Scientist: The target is a DUF1905 domain-containing protein from Actinomycetes: MTYELRLPADFGDYAWEVEAKGWFPADVTAPDGTTYRVTFYDPVRLRHDVEADLAAGRTVPIARLIVVERVTADHMARAVARLPESFFR

The starting nanobody, numbered sequentially, is: DVQLVESGGGVVQPGGSLRLSCVASGYIFSLDSIGWYRQAPGKEREKVAHILKDGLTLYADSAKGRFTISRDESKNTVYLQMNSLRPEDTAAYYCRALEIEYFRRYWGQGTLVTVSS

This is the structural model for those sequences.
Amino acid sequence: MTYELRLPADFGDYAWEVEAKGWFPADVTAPDGTTYRVTFYDPVRLRHDVEADLAAGRTVPIARLIVVERVTADHMARAVARLPESFFR
Amino acid sequence: DVQLVESGGGVVQPGGSLRLSCVASGYIFSLDSIGWYRQAPGKEREKVAHILKDGLTLYADSAKGRFTISRDESKNTVYLQMNSLRPEDTAAYYCRALEIEYFRRYWGQGTLVTVSS
Repeated sequence: MTYELRLPADFGDYAWEVEAKGWFPADVTAPDGTTYRVTFYDPVRLRHDVEADLAAGRTVPIARLIVVERVTADHMARAVARLPESFFR
Repeated sequence: DVQLVESGGGVVQPGGSLRLSCVASGYIFSLDSIGWYRQAPGKEREKVAHILKDGLTLYADSAKGRFTISRDESKNTVYLQMNSLRPEDTAAYYCRALEIEYFRRYWGQGTLVTVSS
């Protein structure tokens, strides 16, 4: 009864670009088959994007935010495996 | 939609240099990176060098120190300067653009690089 991270089949081809950017939108599948879109950030990219939006006078609504040390398949998968069931409520 | 057109391939002796160009057109402002892959006969396609929208460059180990990726934004063109070429650099070189948010990849037609004496 765990959530599963779903990555595109060819993610390995561009994983280094994703890690360097520090941001990735991904799908997470619940045990009942429901799919949720989450947003992964590393702390550096998150701060950059938040500061840029605030400086431009925008609010920063980030749905289903998951912060990881590095935006890699391993860090993302481990984070998804530890999600509480209440995360998507 | 995005279109990529490569040029600059050719035949060169070991130790020589070539500069590849990739001209991008269409809805290019959503692209997160543009870069180069290569595929030698009988081998899998492998990444070479990429440049991100913010200017950060990434190099495969085989390219570090010999290849330089750069961008001219006024021409929507990405260059791969290849120096100190070796026979093992012989391959078809492909430009590839990436849109992370929409999981989209765009590929050029490829340009052939042959390094032989």

Colleague: All structures and binding effects here are computed predictions, not measurements.

Scientist: In the binder's CDR3, Phe103 rests against target Pro8, Phe24 and Pro25. Should Phe103→Trp bind better or worse?

Colleague: Neither; predicted binding is about the same, so Phe stays. Trp reaches target Leu7 and Ala26 and trades packing on Pro25 for a hydrogen bond to its backbone, apparently an even exchange.

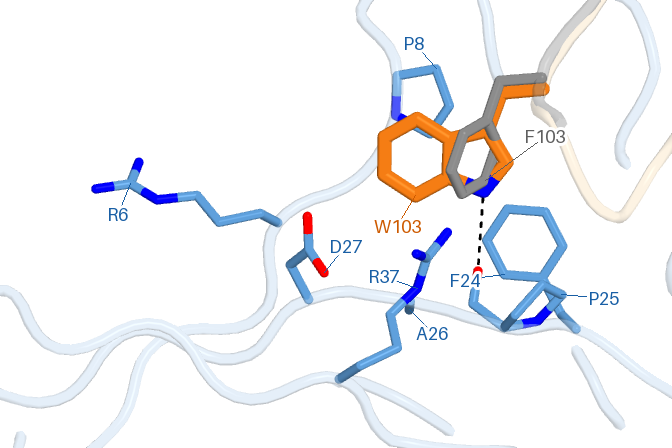
Phe103→Trp near target Pro8, Phe24 and Pro25, with the old side chain gray, the new one orange and target residues blue. Each close-up shows one of several predicted models, with close polar atoms joined by dashes; the discussion ignores those that don't recur across predictions.

Scientist: CDR2's Leu52 touches Ala20 and Lys21 on a target helix. Does binding go down with Leu52→Met?

Colleague: No, predicted binding goes up, and this becomes the baseline. Met contacts target Glu17 and Ala20; its flexible, unbranched chain may fit the helix better.

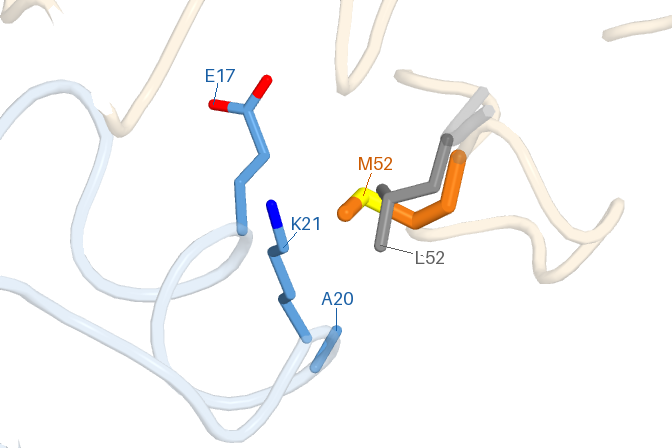
Leu52→Met beside target Glu17, Ala20 and Lys21.

Scientist: In CDR3, Leu98 touches target Tyr14 and Glu17, while Arg105 salt-bridges target Asp10 and meets Tyr14. Rate Leu98→Trp with Arg105→Phe: helps, hurts or neutral?

Colleague: It hurts predicted binding badly. No reliable binding arrangement emerges. Two bulky rings might crowd the helix, but neither can be blamed individually.

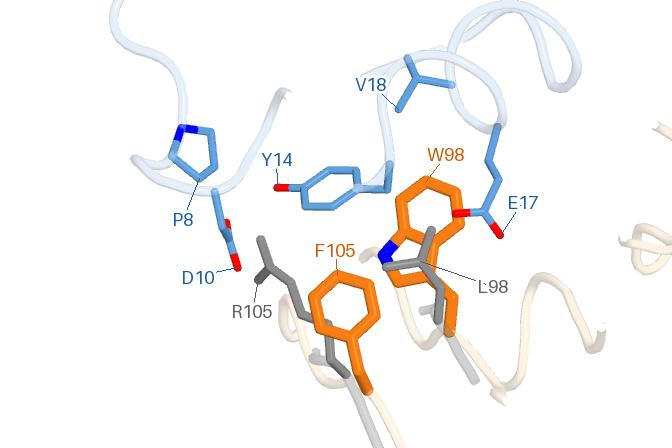
Leu98→Trp and Arg105→Phe near target Asp10, Tyr14 and Glu17.

Scientist: The binder's Met52 lies against target Glu17 and Ala20. How would you characterise Met52→Asp?

Colleague: Very unfavourable: predicted binding suffers, and the complex is uncertain. Asp probably sacrifices nonpolar packing while bringing negative charge near Glu17.

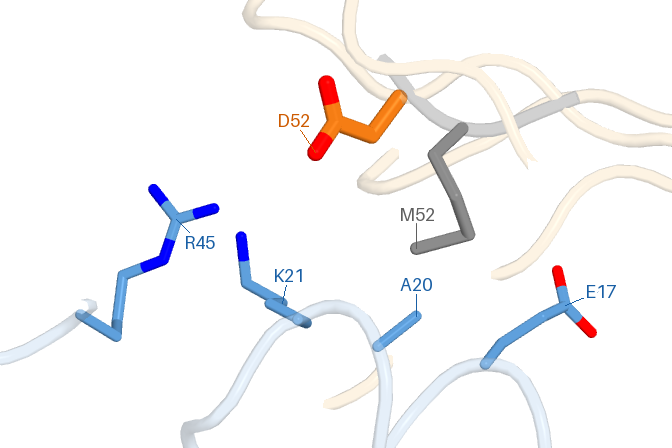
Met52→Asp near target Glu17, Ala20 and Lys21.

Scientist: CDR1's Asp32 salt-bridges target Lys21, and CDR3's Glu101 leans on target Trp23. What would you expect from Asp32→Leu with Glu101→His?

Colleague: Expect much weaker binding, with no trustworthy placement on the target. Losing the charge pair is a plausible cause, though this mutant doesn't separate the substitutions.

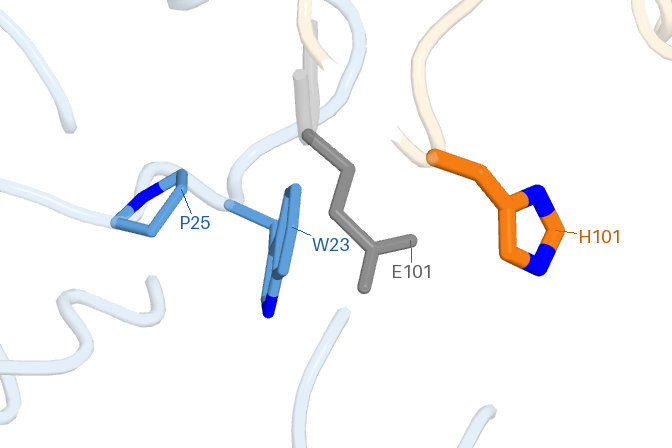
Glu101→His near target Trp23 and Pro25, with the mutant laid onto the earlier design's pose.

Scientist: CDR2's Asp54 pairs with target Arg45, and CDR3's Ile100 nestles against target Val18, Lys21, Trp23 and Phe24. Will Asp54→Asn with Ile100→Leu bind worse?

Colleague: Yes, far worse by prediction. Neutral Asn makes no lasting contact. Leu, branched differently, touches target Tyr14, Val18 and Lys21 but loses Trp23 and Phe24. Either loss could matter.

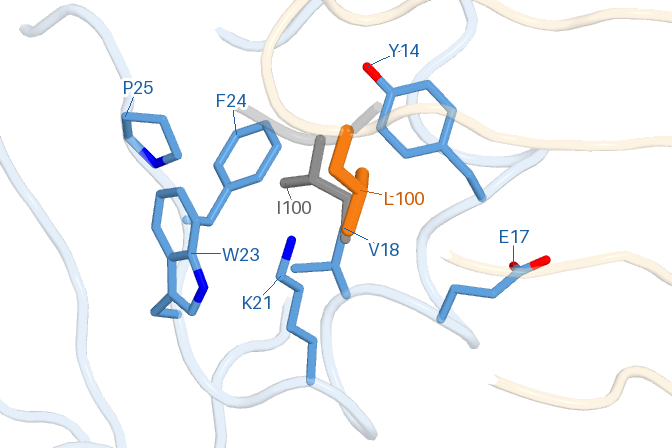
Ile100→Leu among target Tyr14, Val18, Lys21, Trp23 and Phe24.

Scientist: Back to the binder's Phe103, against target Pro8, Phe24 and Pro25. If I'm considering ordering Phe103→Tyr, is it better or worse than the baseline?

Colleague: Better; predicted binding improves, and Tyr is carried forward. It keeps all that packing and hydrogen-bonds to the Pro25 backbone. Trp made that bond too, so the benefit probably comes from adding it without disturbing the ring's fit.

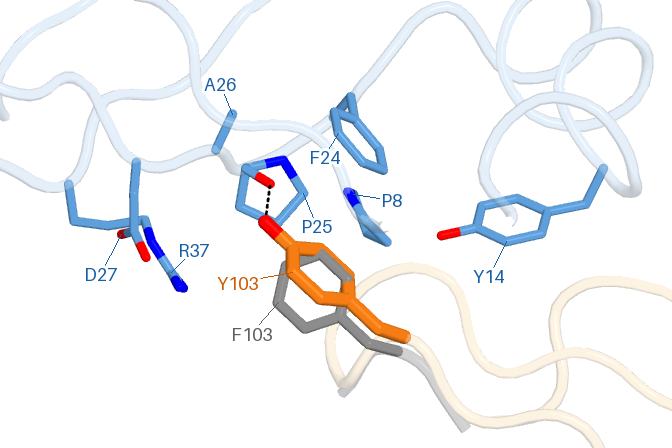
Phe103→Tyr near target Pro8, Phe24, Pro25 and Arg37.

Scientist: CDR1's Ser33 touches and hydrogen-bonds to target Glu17. Does Ser33→Tyr lower binding?

Colleague: Yes, predicted binding falls sharply. Tyr bonds to Glu17's backbone, but the binder's Met52 loses target Glu17 and Ala20, and its Tyr103 stops packing on Pro25. The large ring seems to displace other contacts.

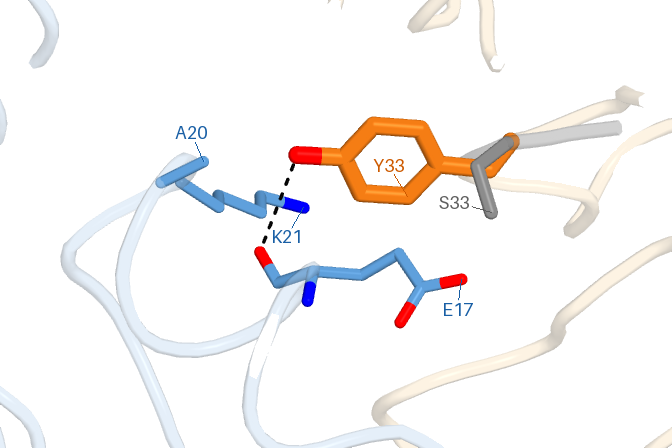
Ser33→Tyr beside target Glu17, Ala20 and Lys21.

Scientist: The binder's Arg105 still engages target Asp10 and Tyr14. Does Arg105→Gly help, hurt or do nothing?

Colleague: It hurts greatly in the prediction. Gly holds no stable contact, and the binder's Ser33 and Met52 lose target Glu17, although its Tyr37 gains a bond there. Removing the side chain may unsettle the wider interface.

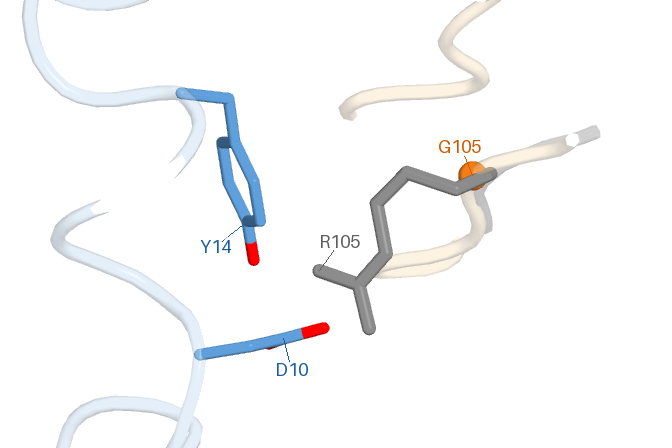
Arg105→Gly near target Asp10 and Tyr14.

Scientist: What is the effect of Ser33→Lys, replacing the binder's serine that bonds to target Glu17?

Colleague: Strongly unfavourable for predicted binding, with no convincing complex. Lys would complement Glu17's charge, but this result and the Tyr mutant suggest there is little room here.

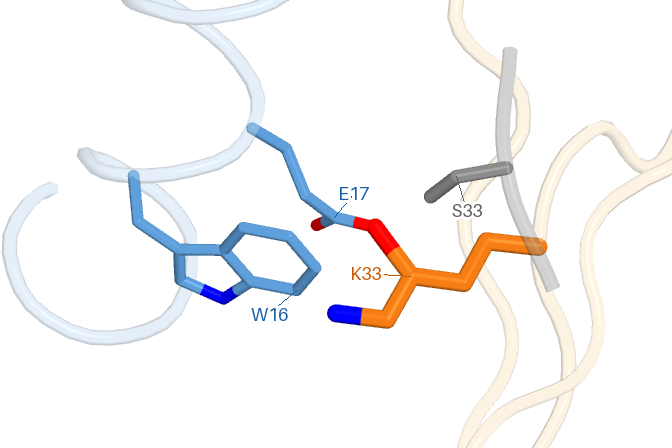
Ser33→Lys near target Trp16 and Glu17.

Scientist: CDR2's Leu58 covers target Trp16, Glu17 and Ala20, and CDR3's Leu98 meets target Tyr14 and Glu17. What should I expect from Leu58→Ser with Leu98→His?

Colleague: Much weaker binding is likely. Ser retains only Trp16, while His keeps Leu98's partners and adds a hydrogen bond to Glu17. That bond may not repay the lost nonpolar surface, though the two effects are entangled.

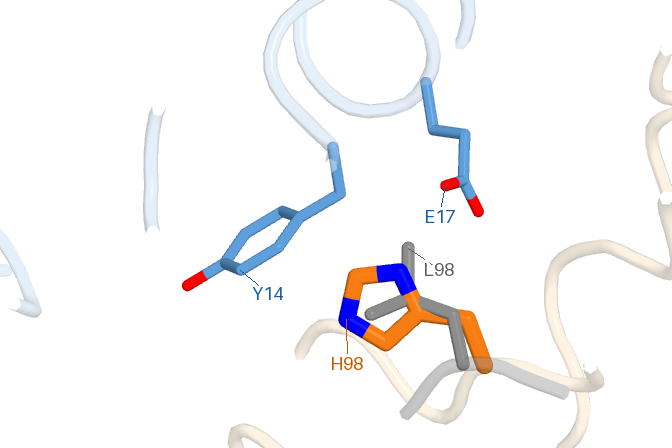
Leu98→His beside target Tyr14 and Glu17.

Scientist: The binder's Asp32 forms a salt bridge with target Lys21. Is Asp32→Glu going to bind worse?

Colleague: Yes, worse as modelled. The bridge survives, but the binder's Met52 loses target Ala20 and its Ile100 loses target Val18. The extra methylene may nudge the binder off the helix.

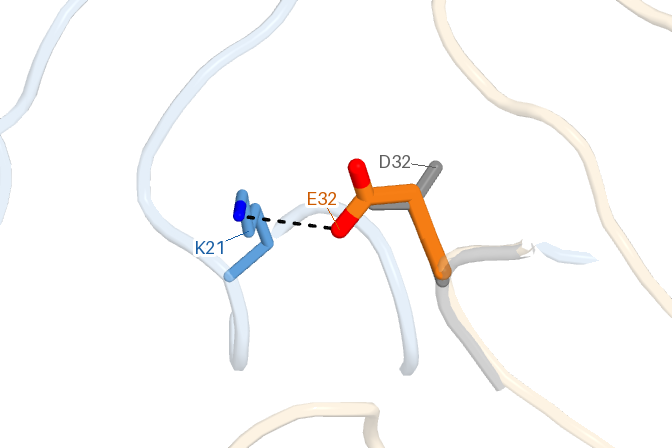
Asp32→Glu beside target Lys21.

Scientist: CDR2's His50 sits against target Trp16 and Glu17, and CDR3's Arg105 holds target Asp10 and Tyr14. Should His50→Gly with Arg105→Leu bind better or worse?

Colleague: Better; predicted binding improves, and both enter the baseline. Gly only grazes Trp16, and Leu keeps Tyr14 without the salt bridge. The binder's framework Tyr37 gains hydrogen bonds to target Trp16 and Glu17, and its Arg96 gains one to the target's Asp13 backbone. Removing His might let the helix settle closer, but neither substitution is isolated.

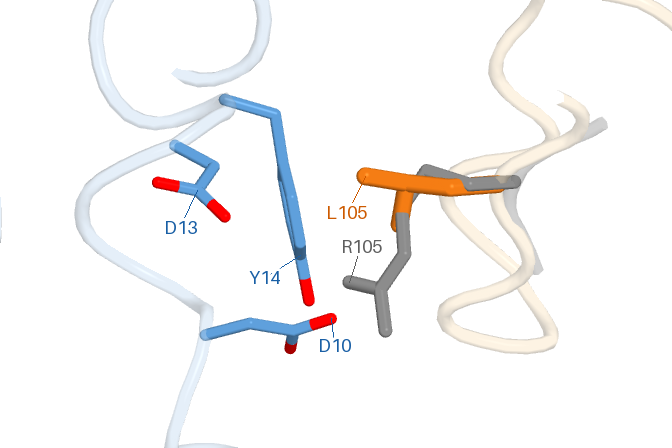
Arg105→Leu near target Asp10, Asp13 and Tyr14.

Scientist: On this baseline, the binder's Asp32 still pairs with target Lys21. Does binding drop with Asp32→Leu alone?

Colleague: Yes, predicted binding drops steeply. Leu finds no consistent partner, the binder's Tyr37 loses its new bonds, and its Tyr103 picks up target Tyr14, Val18 and Trp23. The salt bridge probably helps fix the binder's orientation.

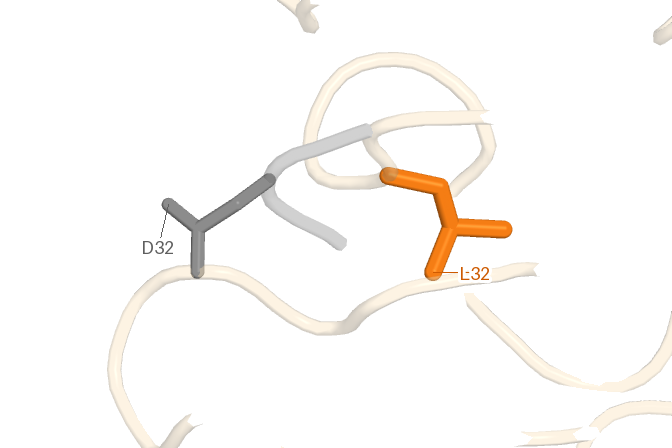
Asp32→Leu, with the old binder laid onto the new pose and no target residue close enough to draw.

Scientist: The binder's Met52 now spans target Glu17, Ala20 and Lys21, and its Ile100 contacts target Val18, Lys21, Trp23 and Phe24. How do you rate Met52→Arg with Ile100→Tyr?

Colleague: It hurts predicted binding severely, leaving no dependable pose. Arg could repel Lys21, or Tyr could overfill Ile's site; the pair can't tell us which.

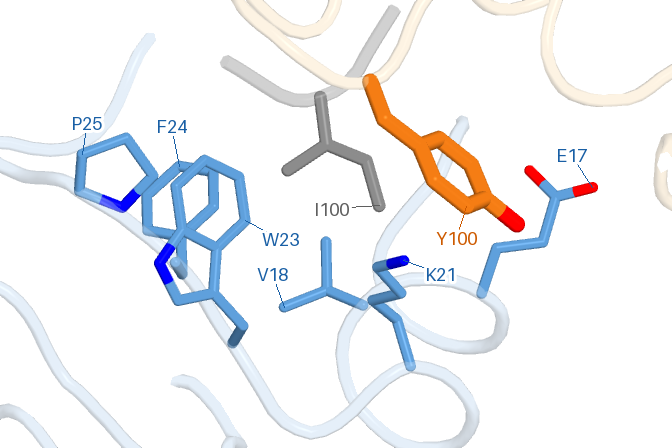
Ile100→Tyr near target Val18, Lys21, Trp23 and Phe24.

Scientist: Characterise Asp54→Ser with Ile100→Met, again replacing the binder's bridge to target Arg45 and the isoleucine against target Val18, Lys21, Trp23 and Phe24.

Colleague: Very unfavourable; predicted binding suffers. Ser has no persistent contact. Met touches target Glu17, Val18 and Lys21 but misses both aromatics, and the binder's Asp32 loses Lys21. As with Asn and Leu, lost charge and altered shape are both candidates.

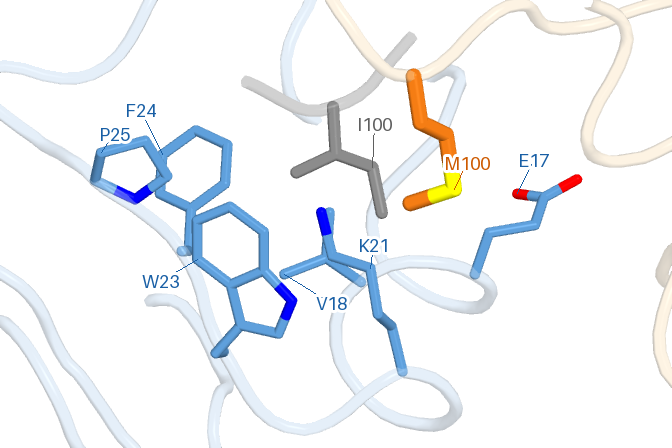
Ile100→Met among target Glu17, Val18, Lys21, Trp23 and Phe24.

Scientist: The binder's Tyr103 contacts target Pro8, Phe24 and Pro25, and now hydrogen-bonds to target Arg37 as well as Pro25's backbone. Its Leu105 touches target Tyr14. What would you expect from Tyr103→Arg with Leu105→Ile?

Colleague: Expect weaker binding. Arg keeps Pro8 and the backbone bond, but loses the other packing and puts positive charge near Arg37. Ile merely brushes target Asp13 and Tyr14. Repulsion and poorer packing may both contribute.

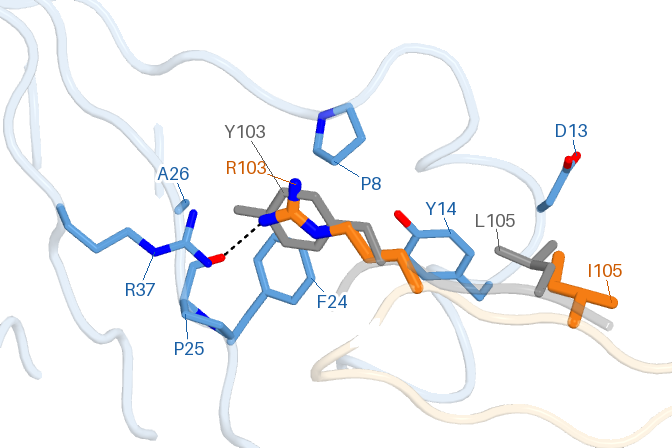
Tyr103→Arg and Leu105→Ile near target Pro8, Tyr14, Phe24, Pro25 and Arg37.

Scientist: Which design comes out best overall?

Colleague: The one carrying His50→Gly, Leu52→Met, Phe103→Tyr and Arg105→Leu, predicted to bind far better than the start, with a confidently modelled interface: DVQLVESGGGVVQPGGSLRLSCVASGYIFSLDSIGWYRQAPGKEREKVAGIMKDGLTLYADSAKGRFTISRDESKNTVYLQMNSLRPEDTAAYYCRALEIEYYRLYWGQGTLVTVSS

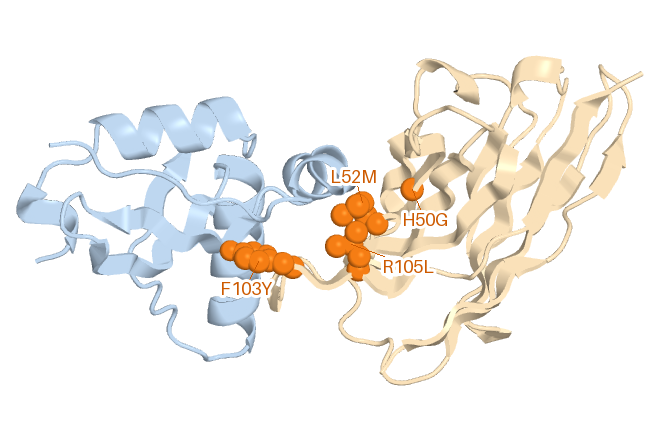
The final complex, with the target pale blue, the binder pale orange and side chains differing from the start as orange spheres.

Scientist: So what does this target want from a binder?

Colleague: The predictions favour a close fit along its helix from Asp13 to Lys21. Target Glu17 is central, met by the binder's small Ser33, hydrogen-bonding Tyr37 and positive Arg96. Nonpolar Met52, Leu58 and Leu98 surround it, and the binder's short, acidic Asp32 pairs with target Lys21.

On the adjoining strand, they favour Tyr103 for ring packing plus hydrogen bonds, and Ile100 against target Trp23 and Phe24. Keep Asp54 for target Arg45, though its evidence, like that for Leu58, Leu98 and Ile100, comes from paired substitutions. Gly50 and Leu105 are favoured together, so the bridge to target Asp10 appears dispensable in that setting.

Avoid large side chains at binder position 33, lengthening or neutralising Asp32, an acid at 52, glycine alone at 105 and, more tentatively, positive charge at 103.